Engineer: The target is small ribosomal subunit protein bS6.

Target sequence: MDQIRKYELVMAITPMSNEDEINSVLEKIESYINKNGGELTERDNWGIKRLSYPIQKSNEGNYVRTLFSLQASAVKELEVMLNLTEEVLLHMVSKV

Starting minibinder sequence: MKLILDGASFDVEIDEVYDVISNFMRKNGKPKLTFTVEGAEDEEEILDLLDILQKAKAEFEESQ

Predicted complex (target, then binder):
Amino acid sequence: MDQIRKYELVMAITPMSNEDEINSVLEKIESYINKNGGELTERDNWGIKRLSYPIQKSNEGNYVRTLFSLQASAVKELEVMLNLTEEVLLHMVSKV
Amino acid sequence: MKLILDGASFDVEIDEVYDVISNFMRKNGKPKLTFTVEGAEDEEEILDLLDILQKAKAEFEESQ
Repeated sequence: MDQIRKYELVMAITPMSNEDEINSVLEKIESYINKNGGELTERDNWGIKRLSYPIQKSNEGNYVRTLFSLQASAVKELEVMLNLTEEVLLHMVSKV
Repeated sequence: MKLILDGASFDVEIDEVYDVISNFMRKNGKPKLTFTVEGAEDEEEILDLLDILQKAKAEFEESQ
């Protein structure tokens, strides 16, 4: 049974991205969520934080937190989409 | 807590997370895996888990 559940996404975006590129990533995420029965309910910029180890030669990431609802079956595809998004250095989805 | 890596589920404590992720990547050869967490207590634990994931991915990539 495919249920709508509440999730939290935290991702580290490359600090090399300008504001338009960051916004484009977030719009892609929101569009996907909306298309799959969900709703992005909060967006919280945690700001630039140092990475414990470099990723793609970056020592920092721009951390963005979102809260959203989504069909549980659609979460894996969201994560796959994030893996294919070069601006996203790290991501983690947590079930609320 | 429960750690879900590419759909595989592991019941783990925070001190086991690094080894679970590292072993999973070693077996599957996937530096860009998907993972979800259930039962993380707060924002601080989320950040700790991200650090652990980052460390495991960096060491896996270094070994390739």

Analyst: Every structure here, and every verdict on whether an edit strengthens, weakens or preserves binding, is computed rather than measured.

Engineer: Quick sanity check on the binder edit K55D: predicted gain, loss, or wash?

Analyst: Loss. In the binder's second helix, K55 rests against target Y53. With aspartate, the candidate has no reliably modelled placement. Lysine's long carbon chain may cover the aromatic ring in a way a short carboxylate cannot. The starting design remains the parent.

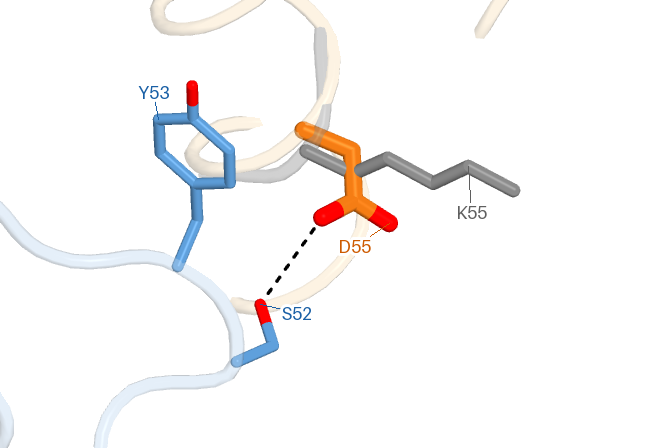
K55D beside target S52 and Y53, with the old side chain gray, the new one orange and target residues blue. Each close-up shows one of several predicted models, with close polar atoms joined by dashes; some don't hold up in repeat predictions, and the text doesn't count them.

Engineer: Relative to the parent, is E38R predicted to bind more tightly or more loosely?

Analyst: Far more loosely, so it is dropped. Binder E38, on the third strand, lies against target K95, and the arginine candidate cannot be placed with confidence. Swapping a negative charge for a positive one beside lysine plausibly turns attraction into repulsion.

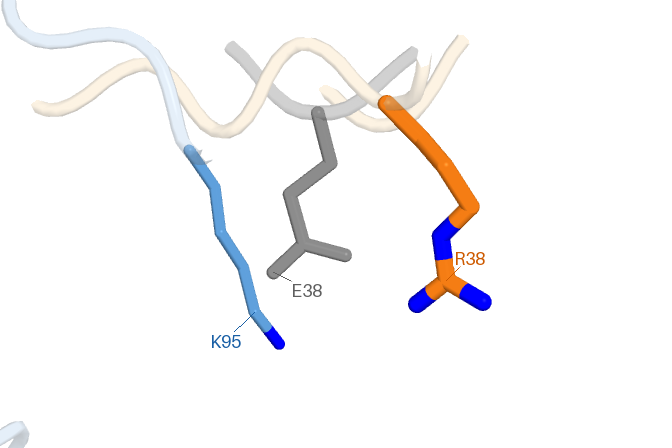
E38R laid onto the parent's pose, beside target K95.

Engineer: Does the F35T candidate lose affinity for the target?

Analyst: No, it gains predicted affinity and becomes the parent. Like phenylalanine, threonine on the third strand contacts target M92 and hydrogen-bonds through its backbone to target E79. It adds a backbone-to-backbone bond with target V93, so this small, beta-branched residue may improve strand pairing. Elsewhere, binder D6 gains a backbone bond to target K76, though binder I46 leaves M92 and binder E43 nears the like charges of target E8 and D44.

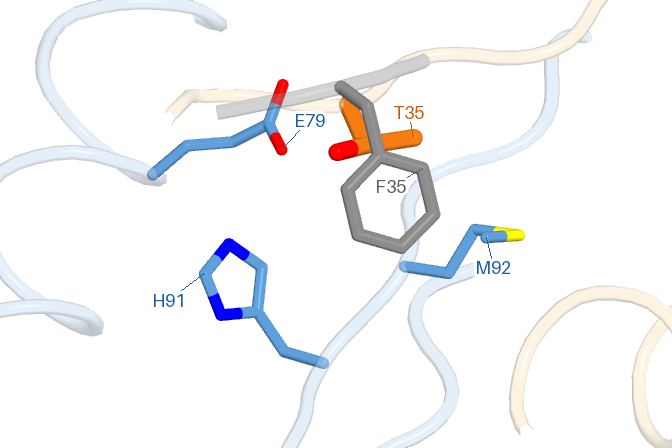
F35T with target E79, H91 and M92.

Engineer: Assess whether I21L damages binding.

Analyst: It does; predicted binding suffers badly, and I21 stays. This residue in the binder's first helix has no steady contact with the target, yet leucine leaves the binding arrangement uncertain. The contacts do not explain it, though altered packing within the binder is possible.

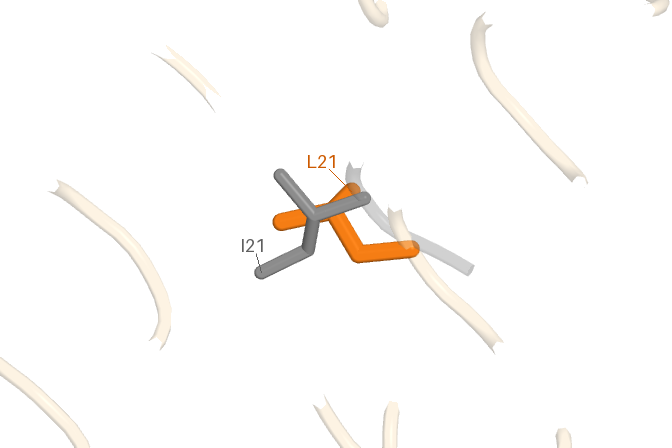
I21L, with no target residue near enough to draw.

Engineer: Is A58H a gain, a loss, or a wash?

Analyst: A predicted gain, and it is carried forward. Alanine in the second helix has no lasting target contact, while histidine reaches target Y53, probably giving that ring more surface to rest on. Meanwhile, binder Q54 gains packing and a hydrogen bond with target S52, and binder D51 loses both.

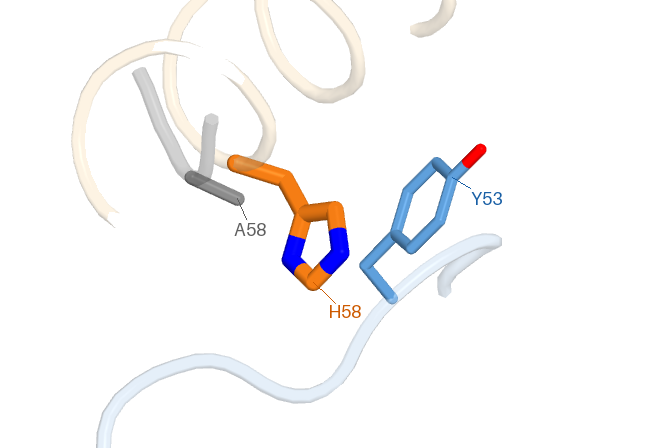
A58H beside target Y53.

Engineer: Against this new parent, is Q54W tighter or looser?

Analyst: Much looser in the prediction, so the parent stands. Binder Q54, in the second helix, hydrogen-bonds to the backbone of target S52 and Y53. Tryptophan's side chain instead lies against target L90 and H91 and bonds to the H91 backbone, holding Y53 only through its own backbone. Binder bonds to target K76 and N83 also go. The large ring seems a poor fit for a site suited to a compact polar group.

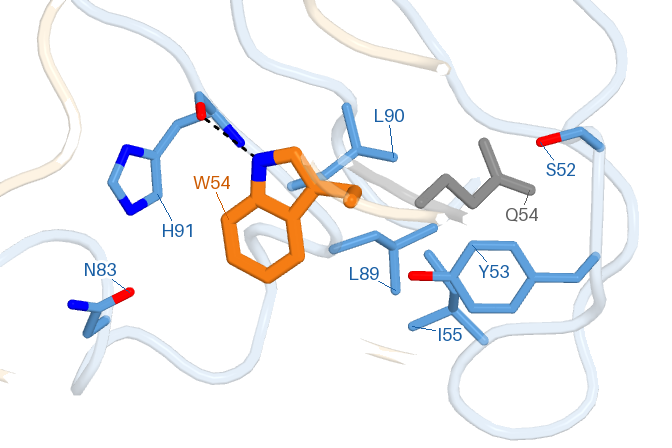
Q54W among target S52, Y53, I55, N83, L89, L90 and H91.

Engineer: Does L47Q lose affinity?

Analyst: Yes, a great deal of predicted affinity is lost, and leucine stays. From the second helix, binder L47 nestles against target W46, K49 and Y63. Glutamine yields no dependable model of the complex. A polar amide probably suits this largely aromatic patch poorly.

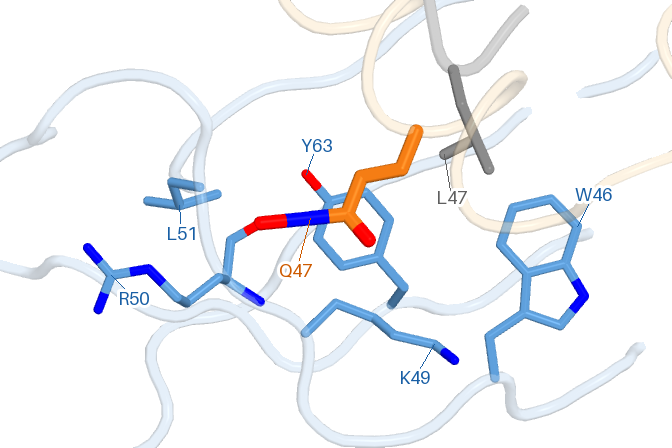
L47Q with target W46, K49, R50, L51 and Y63.

Engineer: Assess whether L47P, at the same position, harms binding.

Analyst: It does; modelled binding suffers, and the edit is discarded. Proline keeps none of leucine's steady contacts and can distort a helix. Binder E43 also leaves target W46, and binder E38 loses its salt bridge to target K95. New hydrogen bonds elsewhere, to target S52 and Y63, apparently fail to compensate.

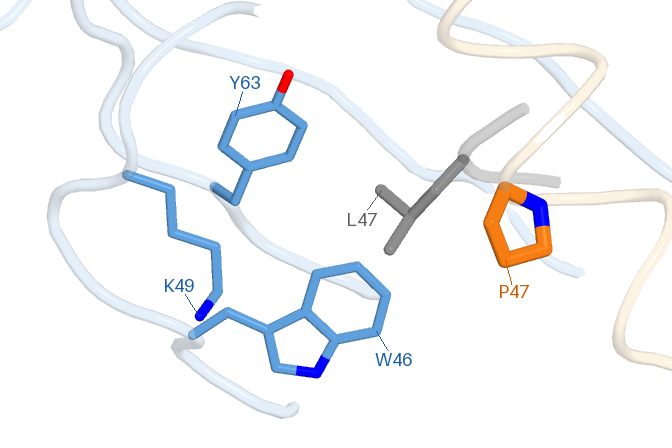
L47P with target W46, K49 and Y63.

Engineer: Quick check on G7F: gain, loss, or wash?

Analyst: A large predicted loss, leaving the parent unchanged. Binder G7 sits in a loop, just grazing target K76, and the phenylalanine candidate has no trustworthy placement. The loop may need glycine's backbone freedom or lack room for a ring.

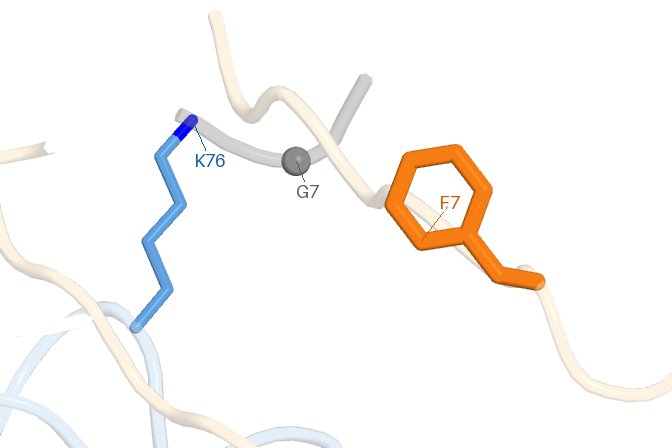
G7F laid onto the parent's pose, near target K76.

Engineer: With D6R, L47V and K57Y together, is the candidate tighter or looser than the parent?

Analyst: It is expected to be far looser, and none is kept. In the binder's loop, R6 loses the backbone bond to target K76. In its second helix, V47 still meets target W46 and K49 but misses Y63, and Y57 gives up lysine's faint contact with target L89 and L90. Binder E43 does gain a salt bridge to K49. Repulsion near K76 and valine's shorter reach are both plausible costs, but no edit can be singled out.

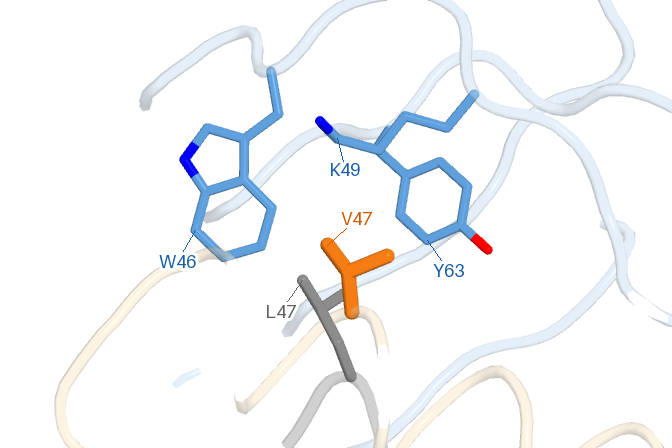
L47V with target W46, K49 and Y63.

Engineer: Does the L49F candidate lose affinity?

Analyst: Yes, computed affinity falls sharply, so L49 remains. Both side chains contact target M92 from the second helix. Around them, binder T35 loses its contact with M92 while binder I46 gains one. The rigid ring may disturb the fit around that methionine, although these shifts hardly explain so large a drop.

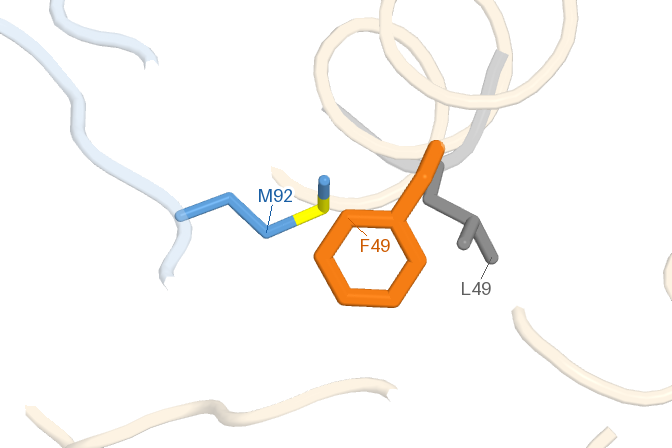
L49F beside target M92.

Engineer: Assess whether Q54D damages binding.

Analyst: It doesn't; predicted binding improves, making this the parent. Aspartate keeps the hydrogen bonds to the backbone of target S52 and Y53 and the contact with target L90, while trading packing against target L51, S52 and I55 for Y53. Binder L50 now reaches target Y63, and binder D51 bonds to S52 again. The shorter side chain may let the helix settle better against the target loop.

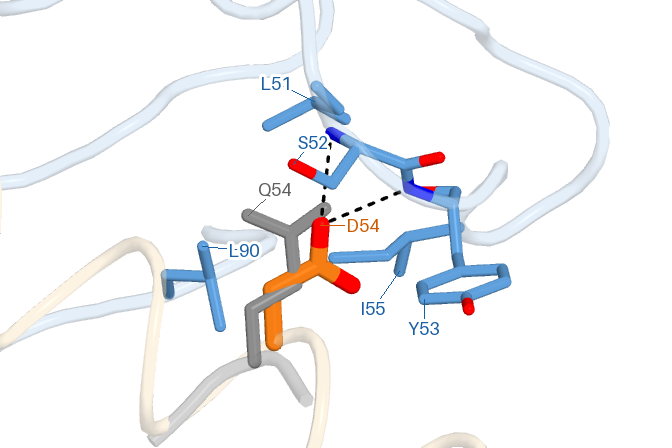
Q54D with target L51, S52, Y53, I55 and L90.

Engineer: And T35M: gain, loss, or wash?

Analyst: A predicted loss, so threonine stays. Methionine preserves the backbone bonds to target E79 and V93 and the contact with target M92. Elsewhere, binder T34 leaves target K76 and binder L50 leaves target L90, while other contacts form. That gives no clear cause, but threonine's preference for strands could explain why it outdoes both methionine and phenylalanine.

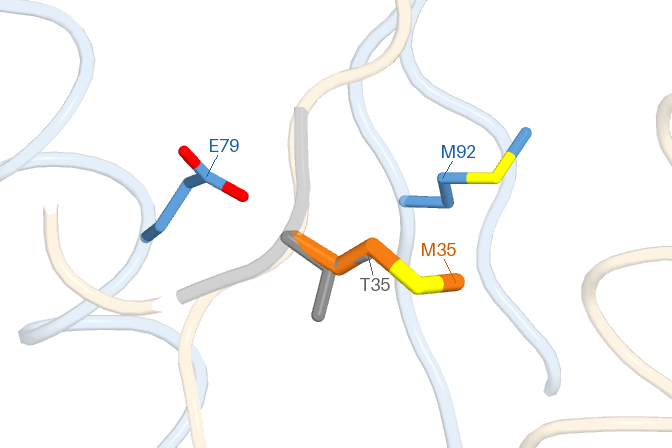
T35M with target E79 and M92.

Engineer: Relative to the parent, is D54N tighter or looser?

Analyst: Neither; predicted affinity roughly matches, and the parent keeps D54. Asparagine makes the same bonds to the backbone of target S52 and Y53 and the same contacts with target Y53 and L90, though binder L50 slips away from L90. Length and hydrogen bonding appear to matter more here than charge.

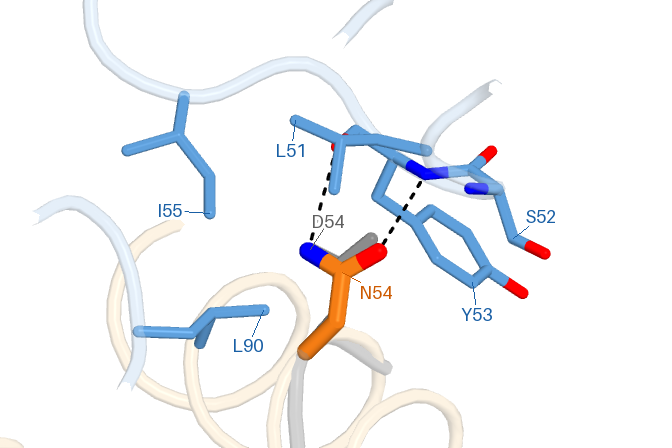
D54N with target L51, S52, Y53, I55 and L90.

Engineer: Does D6Q lose affinity?

Analyst: Yes, modelled affinity is lost, and D6 is retained. Either loop residue bonds through its backbone to target K76, so the contacts leave the result unexplained. Aspartate's negative charge may offer a longer-range attraction to the lysine that neutral glutamine lacks.

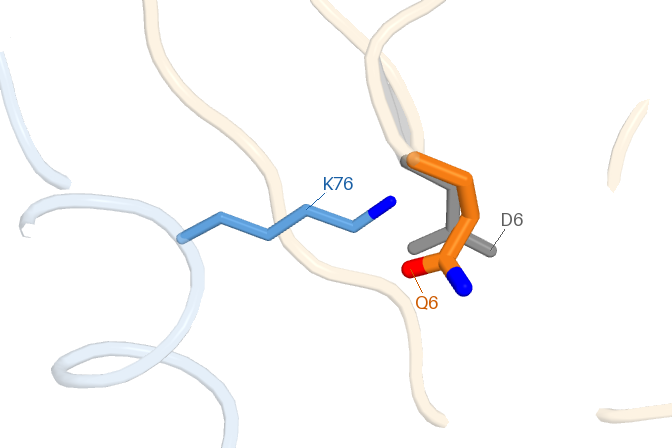
D6Q beside target K76.

Engineer: Assess whether combining K32D, T36I and D54N damages binding.

Analyst: It doesn't; computed binding improves, and all three enter the parent. In the binder's loop, D32 still touches target N83 but loses lysine's bond to its backbone. On the third strand, I36 gives up threonine's hydrogen bond to target E79 and contacts target V75 as well as V93. Binder N54 keeps aspartate's contacts, and binder L53 gains target M92. Isoleucine against two valines is an appealing hydrophobic match, and D54N alone is about neutral, but the credit belongs to the combination.

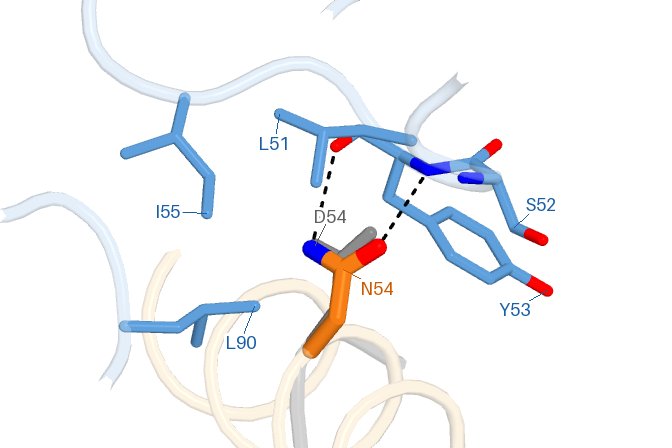
D54N among target L51, S52, Y53, I55 and L90.

Engineer: Quick check on L33I, A40V and E43R together: gain, loss, or wash?

Analyst: A predicted wash, so none is adopted. In the binder's loops, I33 keeps the backbone bond to target N83, and V40 brushes target S94 where alanine has no steady contact. In the second helix, R43 lies against target W46 as glutamate does, but brings positive charge near target K49. The effects may each be small, or may cancel.

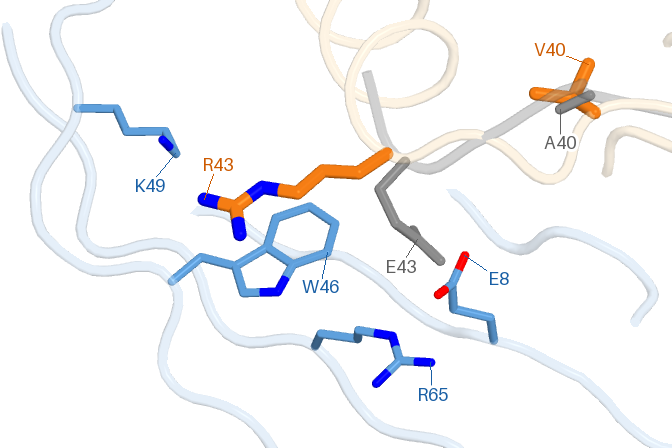
E43R and A40V with target E8, W46, K49 and R65.

Engineer: Is a candidate with I46F, N54R and E59D tighter or looser than the parent?

Analyst: Far looser, by prediction, and it is set aside. All three sit in the second helix. Binder F46 extends isoleucine's contact with target V10 to E8, M92, V93 and S94. Binder R54 lies along the target loop but loses the bonds to the S52 and Y53 backbone, and binder D59 loses a glancing contact with Y53. The missing bonds are a plausible cause, echoing Q54W, though the edits cannot be separated.

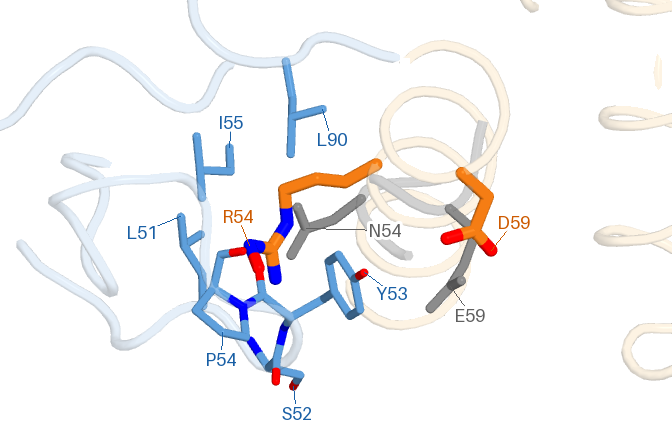
N54R and E59D with target L51, S52, Y53, P54, I55 and L90.

Engineer: Does the I36M candidate lose affinity?

Analyst: Yes, predicted affinity drops steeply, and isoleucine stays. Binder I36 sits against target V75 and V93, whereas methionine leaves the complex without a convincing arrangement. Both are hydrophobic, so shape may decide it: isoleucine, like threonine before it, is beta-branched and favors a strand, while methionine is long and flexible.

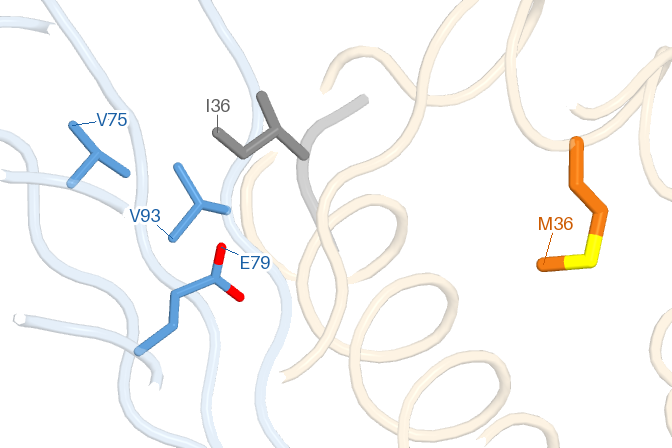
I36M laid onto the parent's pose, with target V75, E79 and V93.

Engineer: Which design is best overall?

Analyst: The current parent, carrying K32D, F35T, T36I, Q54N and A58H relative to the start. It is predicted to bind far better than the starting design, with a confidently modelled interface.

Its sequence: MKLILDGASFDVEIDEVYDVISNFMRKNGKPDLTTIVEGAEDEEEILDLLDILNKAKHEFEESQ

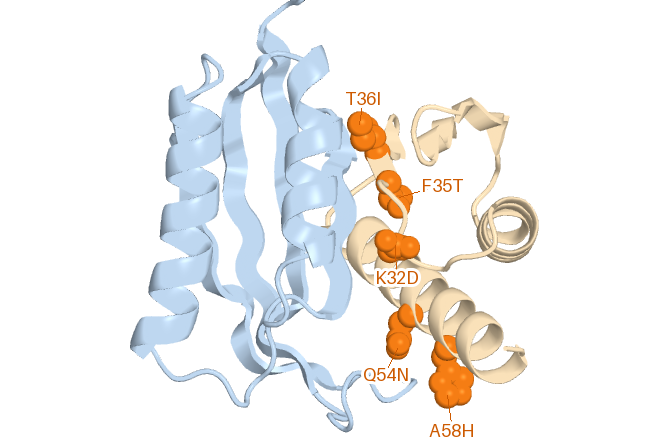
The whole final complex, with the target pale blue, the binder pale orange and side chains that differ from the start as orange spheres.

Engineer: What does this target want from a binder?

Analyst: The predictions favor a paired strand with a helix alongside. On the strand, binder T35 and V37 bond to the target backbone at V93 and K95. Beta-branched side chains are preferred at binder positions 35 and 36, and acidic ones at 38 and 6, near target K95 and K76.

On the helix, they favor aliphatic side chains: binder L47 against target W46 and Y63, with binder I46, L49, L50 and L53 over the patch around target V10 and M92. Binder position 54 does best with a short polar residue, aspartate or asparagine, bonding to the backbone of target S52 and Y53, while binder K55 and H58 meet Y53.

They argue against bulky replacements at binder positions 49 and 54, glutamine or proline at 47, methionine at 35 or 36, and reversed charges at 38 or 55. They also favor keeping binder G7 and I21, even though these make little or no contact with the target.